# A nanobody interface with an Arm DNA-binding domain

The target is the Arm DNA-binding domain-containing protein from Mucilaginibacter.

Target sequence: MIEKSFGYFFFLKQTKNKCDDVRFIYLKITVNGKSNEISTKRKCEPSKWDARSGRVNGSNVATKELNRFLNVFAMQVYQAKRWLMENKKEVSAQALKEVMTGNYGKPRIIS

Starting nanobody (numbered sequentially, not by an antibody scheme): QVQLQESGGGLVQAGGSLRLSCAASERILRNFNVGWFRQGPGKEREFAAAISAVDGSTYYADSVKGRFTISRDNDKNTVYLQMNSLKPDDTAVYYCAALFLLNDDKIREESNYHYWGQGTQVTVSS

Predicted structure:
């Protein structure tokens, strides 16, 4: 097995810009040129989002908690990759998403 | 190489208390949701309690709410389950498990957990 490329970043998902003027934060994972997206199910006002760092600007309690959540979420990508490698499974963006969301190996995989 | 280990089980009289511990071989528990599940004699394994990795929110099955308290000790990389007012129906093998960080709605569902301990027996005598 040869791993060619692996990357991820957080971004604000484009929405219809409804009355709340907030967007959901997503993680994009790319493995060997193929991508998948995972919703963090957290929102951020675009004016507070730092796209370069993939984090929220500010120092209030809510902002610190959101950025801590994003840090943990990012670490979970590496832990999911490790889990797949330890179980001798192929690492793909889809497999990483399935591990992180608790859906890996369900009904289709013969144990 | 991550391994979870429960401890603190044993025999206790009804109305008594026990504290279970769940420790990990690596410092992973602060990054995972941690749940306690139990399997009584002849029963399916069921959710008992969980603690979120993000904000520390706690979740309990209705059958244990008010009697069990889950907590985390950051310095020891350990999660505890304090069990008070124990009843014979609480007799079970108790398992701790770690859930990858995502939807809180899945914290109660055992099929989503990726790391499991071997379990510790709790027996509550009448």
């Amino acid at each position: 097995m040869i791993e060619k490329s692996f990357g991820y970043f957080f971004f604000l998902k484009q929405t219809k810009n409804k009355c709340d003027d907030v967007r959901f934060i997503y993680l994009k994972i790319t493995v060997n040129g193929k991508s998948n997206e995972i919703s963090t199910k957290r929102k951020c006002e675009p004016s507070k989002w730092d796209a370069r760092s993939g984090r929220v600007n500010g120092s209030n309690v809510a902002t610190k908690e959101l950025n801590r959540f994003l840090n943990v979420f990012a670490m979970q990508v590496y832990q999911a990759k490790r889990w797949l490698m330890e179980n001798k499974k192929e690492v793909s963006a889809q497999a990483l998403k399935e591990v992180m969301t608790g859906n890996y190996g369900k009904p289709r995989i013969i144990s | 190489q991550v391994q979870l280990q429960e401890s603190g089980g044993g025999l206790v009289q009804a109305g008594g208390s026990l504290r279970l511990s769940c420790a990990a071989s690596e410092r992973i528990l602060r990054n995972f949701n941690v749940g306690w599940f139990r399997q009584g004699p002849g029963k399916e394994r069921e959710f008992a309690a969980a603690i979120s990795a993000v904000d520390g929110s706690t979740y309990y099955a209705d059958s244990v709410k008010g009697r069990f308290t889950i907590s985390r000790d950051n310095d020891k990389n350990t999660v505890y389950l304090q069990m008070n007012s124990l009843k014979p129906d609480d007799t079970a093998v108790y398992y701790c498990a770690a859930l990858f960080l995502l939807n809180d709605d899945k914290i109660r569902e055992e099929s989503n957990y990726h790391y499991w301990g071997q379990g510790t027996q709790v027996t509550v005598s009448s």

All structures and binding effects described here were computed rather than measured.

## CDR3 on the target's helices

In trial 1, F32V/F100Q/L101I was predicted to be deleterious against the starting design, the first baseline. Binder F100 had lain against target Q76, Q79, A80, V99 and M100, binder L101 against target F69, V72, F73 and Q76, and binder F32 against target Q79. The variant could not be placed reliably. Losing both aromatic rings may have cost it nonpolar surface, but no substitution was tested alone.

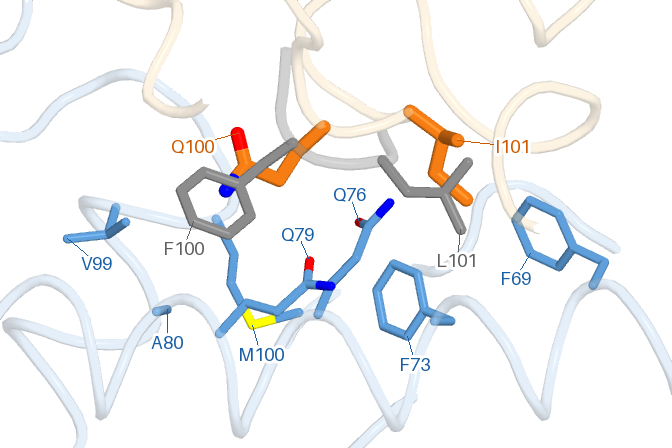
F100Q and L101I near target F69, F73, Q76 and M100, with old side chains gray, new ones orange and target residues blue. Throughout, dashed lines are the polar contacts of just the one model drawn; only those that persist from model to model count as bonds in the text.

Trial 2, F100T/L102G/N112M, also had a deleterious predicted effect. It removed the F100 ring, the L102 side chain that met target F73 and T101, and the N112 amide that hydrogen-bonded to target K106. No dependable binding mode emerged, so the cost could not be apportioned.

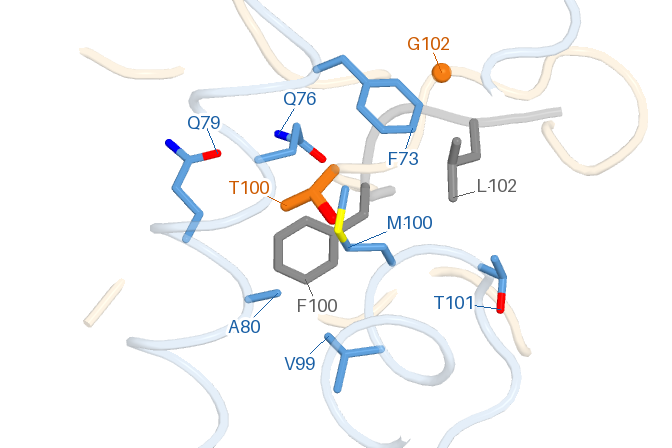
F100T and L102G laid onto the baseline's pose, near target F73, Q76, M100 and T101.

N31V/F32L/F100P, in trial 3, was predicted to be deleterious and left the binder's position uncertain. Binder N31 had touched target V72 and hydrogen-bonded through its backbone to target Q76. Proline at 100 both removed a ring and restricted the loop's backbone, though the CDR1 substitutions may also have mattered.

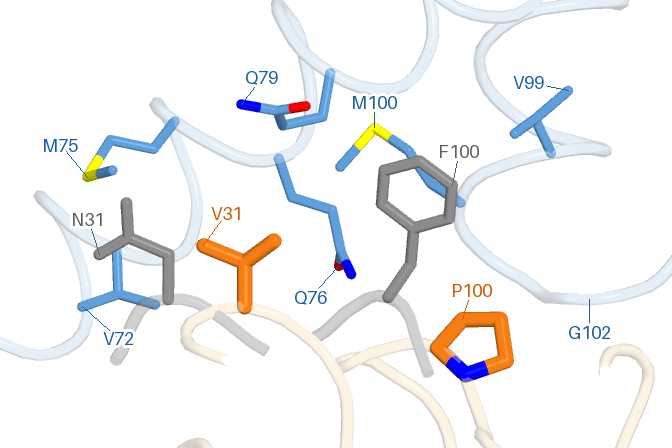
F100P and N31V near target V72, M75, Q76, V99 and M100.

For trial 4, V54L/L101I/N112K, the prediction was strongly beneficial, and it became the baseline. In CDR2, L54 still met target F69. Binder I101 kept target F69, V72 and the backbone hydrogen bond to Q76, but lost F73. Binder K112 stayed against target G102 and traded a hydrogen bond with target K106 for one with target N103, despite the nearby like charge.

Elsewhere, binder D105 gained a salt bridge to target K41, binder N103 a hydrogen bond to the backbone of target M100, and binder Q1 a contact with target E86. The gain may reflect a better-seated CDR3, but no single substitution could be credited. L101I was evidently compatible with a good model, despite its presence in trial 1.

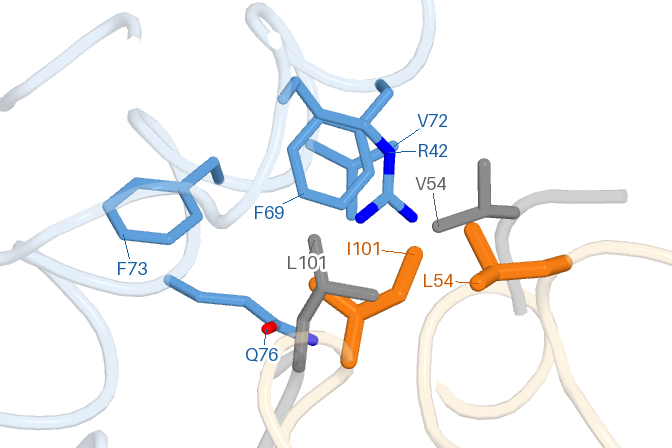
L101I and V54L near target F69, V72, F73 and Q76.

## The flanks near target K106 and V72

Trial 5 tested S111Y, which was predicted to be deleterious. The serine in CDR3 had only grazed target G102 and K106. Tyrosine rested against that lysine, but the binder shifted: its F100 gained target W83 while losing Q76 and M100, and its F32 also lost Q76. The bulky ring seemingly made its peripheral contact at the center's expense.

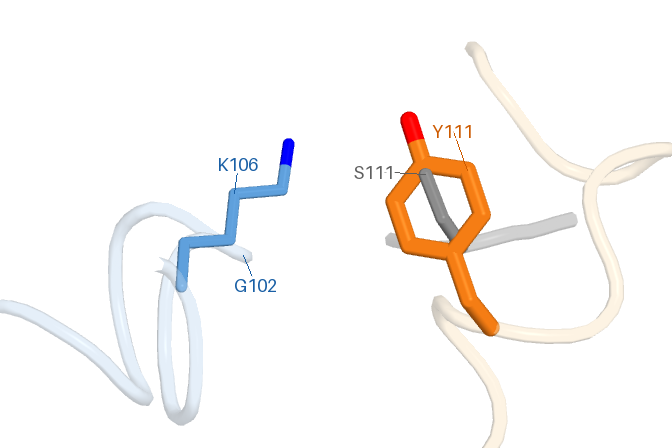
S111Y beside target G102 and K106.

N31V alone, in trial 6, carried a strongly deleterious prediction. Valine preserved the contact with target V72 and the backbone bond to Q76, and added M75. However, binder F32 lost target Q76, binder I101 lost target F69, and binder L102 lost target T40. Asparagine may support a CDR1 shape that positions its neighbors, which extra nonpolar contact did not replace.

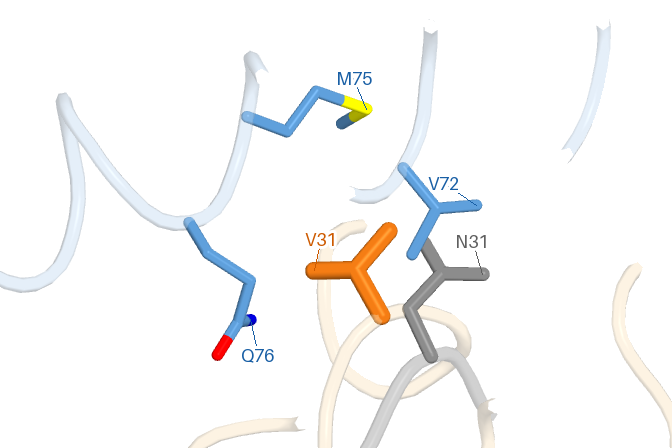
N31V beside target V72, M75 and Q76.

## CDR3 between target K41 and M100

In trial 7, D104S was predicted to be beneficial and was carried forward. Neither residue touched the target consistently, although binder L102 gained a contact with target M100. Any effect was presumably indirect, through loop shape or charge; the contacts did not settle it.

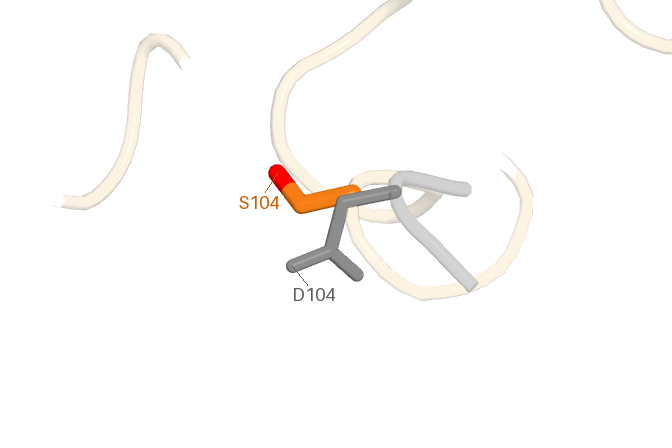
D104S, with no target residue close enough to be drawn.

The prediction for L102V in trial 8 was beneficial, giving a new baseline. Leucine had contacted target T40, K41, F73, M100 and T101. The shorter valine retained only T40, F73 and a backbone hydrogen bond to K41.

Around it, binder N103 gained a hydrogen bond to the backbone of target T101, and binder H114 exchanged one to the backbone of target V99 for one to W83. Binder S111 now bonded to target K106 through its backbone, while binder F100 lost target A80. A compact side chain may have let the loop settle into better hydrogen-bonding geometry.

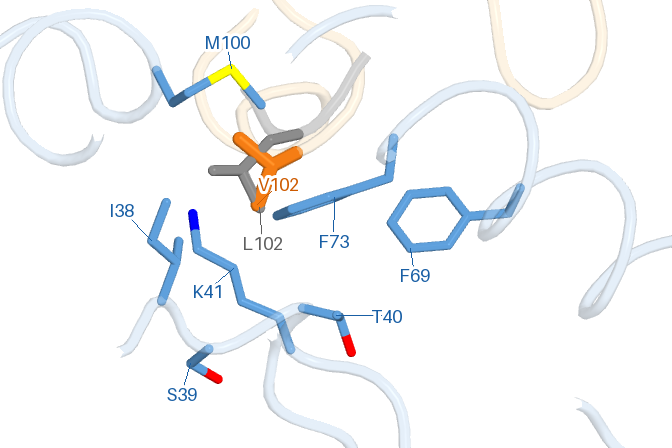
L102V near target T40, K41, F69, F73 and M100.

Trial 9 isolated F100H, which was predicted to be strongly deleterious. Phenylalanine had sat against target Q76, V99 and M100; with histidine, no credible complex was obtained. Histidine is also a flat ring, but smaller and more polar, suggesting that this site needs phenylalanine's hydrophobic surface as well as its shape.

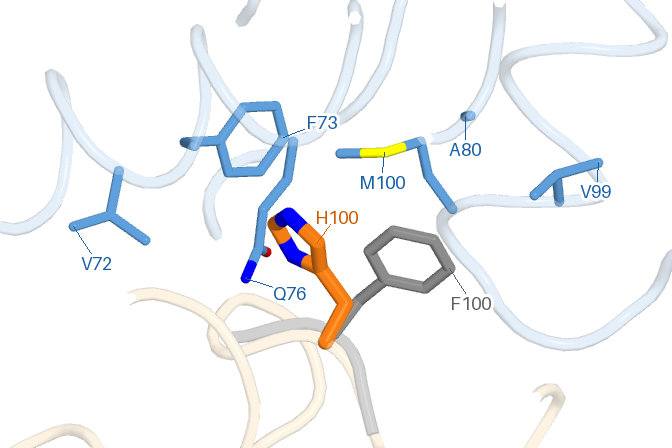
F100H laid onto the baseline's pose, near target Q76, A80, V99 and M100.

L54S/N103E/H114Q was strongly deleterious in the prediction for trial 10. Binder S54 lost target F69 and the backbone bond to R68. Binder E103 still touched target T101, but lost asparagine's hydrogen bonds to K41 and the M100 and T101 backbone; unlike an amide, a carboxylate cannot donate to backbone carbonyls. Binder Q114 gave up target W83 for G102 and a bond to the V99 backbone. Any of these losses could have contributed.

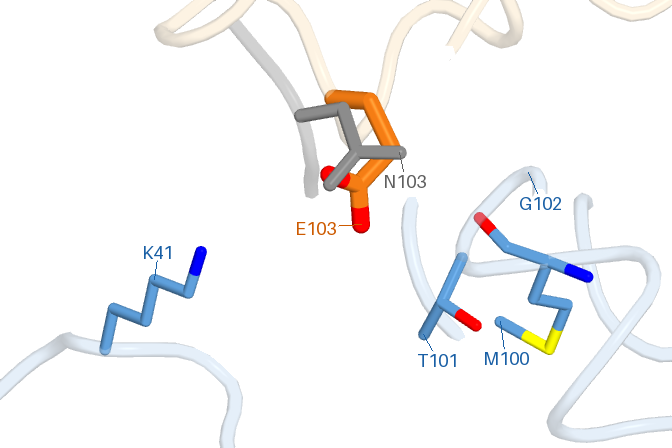
N103E near target K41, M100, T101 and G102.

Trial 11 combined N31Q/F32Y/N103H and was predicted to be strongly deleterious. Binder Q31 preserved the asparagine's contacts, while Y32 kept target Q76 but lost Q79. Binder H103 maintained the bonds to the target's M100 and T101 backbone, yet both it and binder V102 lost their hydrogen bonds to target K41. Release of K41, also seen at V102 in trial 10, was a plausible but unisolated cause.

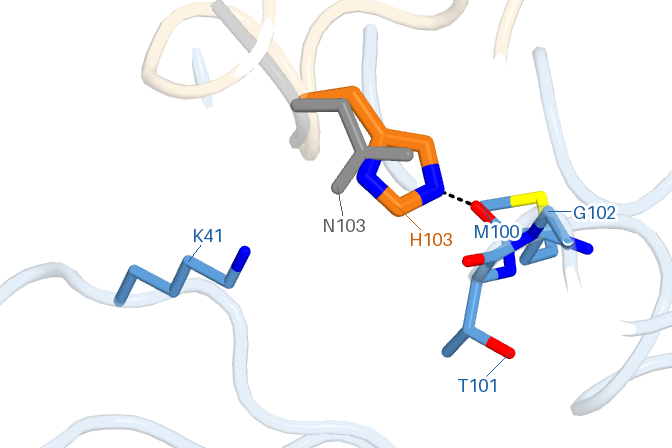
N103H near target K41, M100, T101 and G102.

## CDR1 along the helix from target R68 to R82

A strongly deleterious effect was predicted for I28V/N31P/K106L in trial 12. Binder position 28 remained marginal to the interface, and P31 moved from target V72 to M75 and Q79, keeping its backbone bond to Q76. Replacing binder K106 removed a like charge near target K41 and added a contact with target G102. But the binder shifted, with its F32 losing target Q76, its F100 losing M100 and its I101 losing F69. Relieving the repulsion apparently did not offset that displacement.

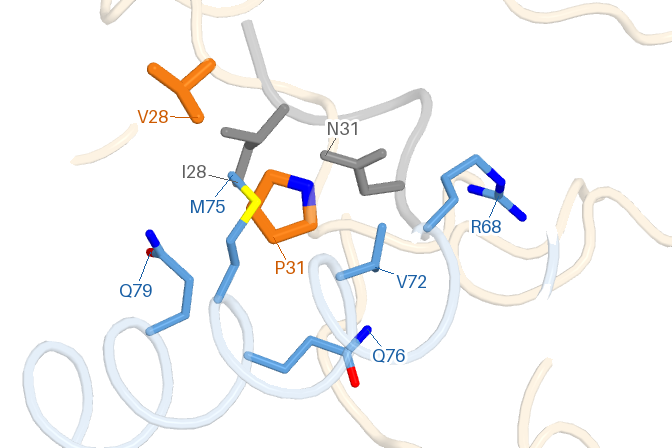
N31P and I28V near target V72, M75, Q76 and Q79.

In trial 13, E26M/L54V/F100W was predicted to be strongly deleterious. Methionine forfeited the salt bridge from binder E26 to target R82, while V54 kept the leucine's contacts. Binder W100 added target Q79, A80 and a hydrogen bond to the V99 backbone. However, binder V102 lost target T40, and binder N103 and S111 lost their bonds to target M100 and K106, respectively. The larger ring may have crowded CDR3, though the missing salt bridge could equally have mattered.

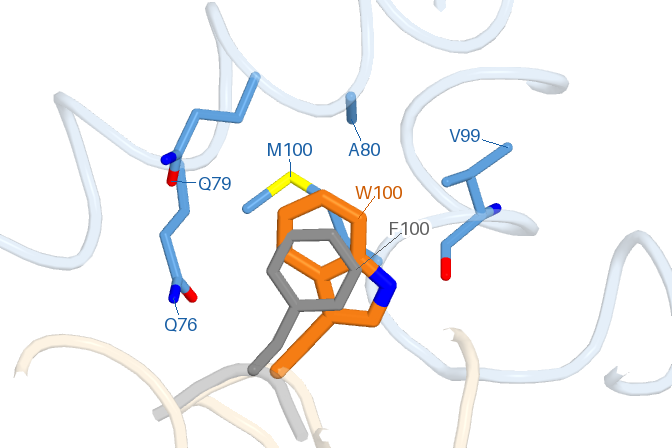
F100W among target Q76, Q79, A80, V99 and M100.

Trial 14, N31Q/D105Y/S111Y, gave a strongly deleterious prediction. Binder Q31 left target V72 for M75 and a hydrogen bond to Q79. Neither tyrosine found a steady partner, so the salt bridge to target K41 and the backbone bond to target K106 disappeared. The binder also moved, as it had with S111Y alone, and its A53 and L54 lost their backbone bonds to target R68.

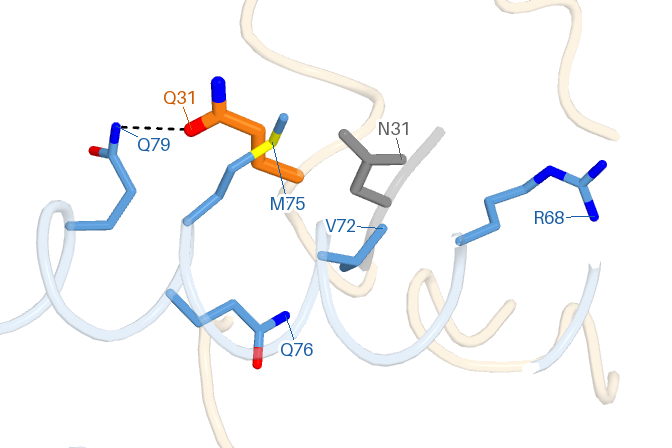
N31Q near target V72, M75, Q76 and Q79.

N31A/I101A/H114P, in trial 15, was predicted to be strongly deleterious. Binder I101 had covered target F69, V72, F73 and Q76, H114 had engaged target W83 and V99, and N31 had met target V72. The variant had no trustworthy placement, plausibly because side chains were trimmed across the interface at once.

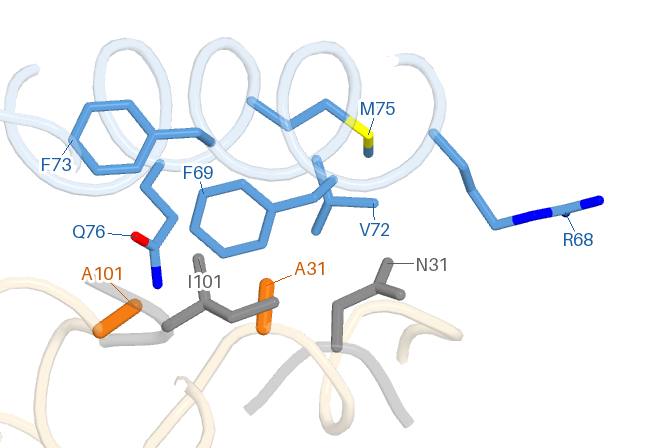
I101A and N31A near target F69, V72, F73 and Q76.

For E26L/I28Q/S111W in trial 16, the predicted effect was strongly deleterious. None of the new side chains held a target contact, and the links to target R82 and K106 from positions 26 and 111 vanished. In the shifted complex, binder R27 hydrogen-bonded to target Q79 but approached the like-charged R82, while binder N31 and F32 lost target Q76. The lost acid and the bulk at 111 were both plausible causes.

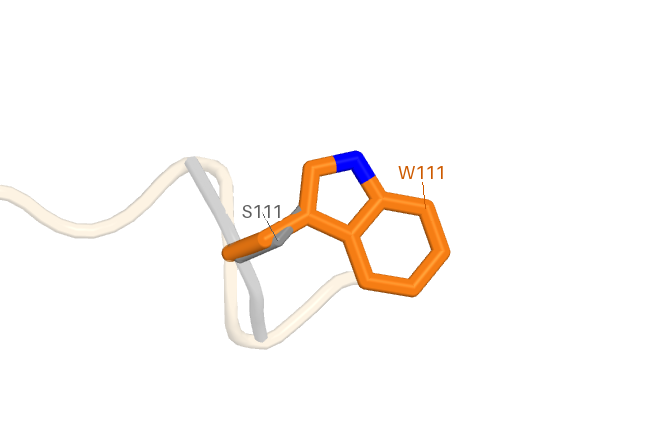
S111W, with the old binder laid onto the new pose and no target residue close enough to be drawn.

## The whole interface

The best design was the baseline from trial 8, carrying V54L/L101I/L102V/D104S/N112K. Together these were predicted to be strongly beneficial relative to the start, and the interface was modelled with confidence.

Final sequence: QVQLQESGGGLVQAGGSLRLSCAASERILRNFNVGWFRQGPGKEREFAAAISALDGSTYYADSVKGRFTISRDNDKNTVYLQMNSLKPDDTAVYYCAALFIVNSDKIREESKYHYWGQGTQVTVSS

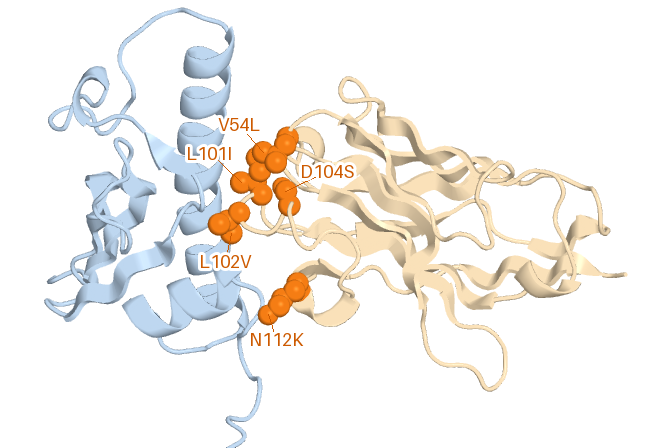
The final complex, with the target pale blue, the binder pale orange and side chains that differ from the start as orange spheres.

The predictions favored a closely fitted hydrophobic center in the binder's CDR3: phenylalanine at 100 against target Q76, V99 and M100, isoleucine at 101 over target F69, V72 and F73, and a compact valine at 102 beside target T40 and F73. They also favored asparagine at binder 31 and small serines at 104 and 111.

Other preferences rested on combined substitutions and were less certain. These were binder N103 linking target K41 to the M100 and T101 backbone, acids at binder 26 and 105 facing target R82 and K41, binder F32 against target Q76 and Q79, binder L54 on target F69, binder H114 on target W83, and binder K112 near target G102 and N103.

The predictions argued against polar or smaller residues at binder 100, bulky aromatics at 111, replacing N31, and giving up the salt bridges. Added local contact was a poor guide: several disfavored variants gained some while their neighbors lost hold of the target.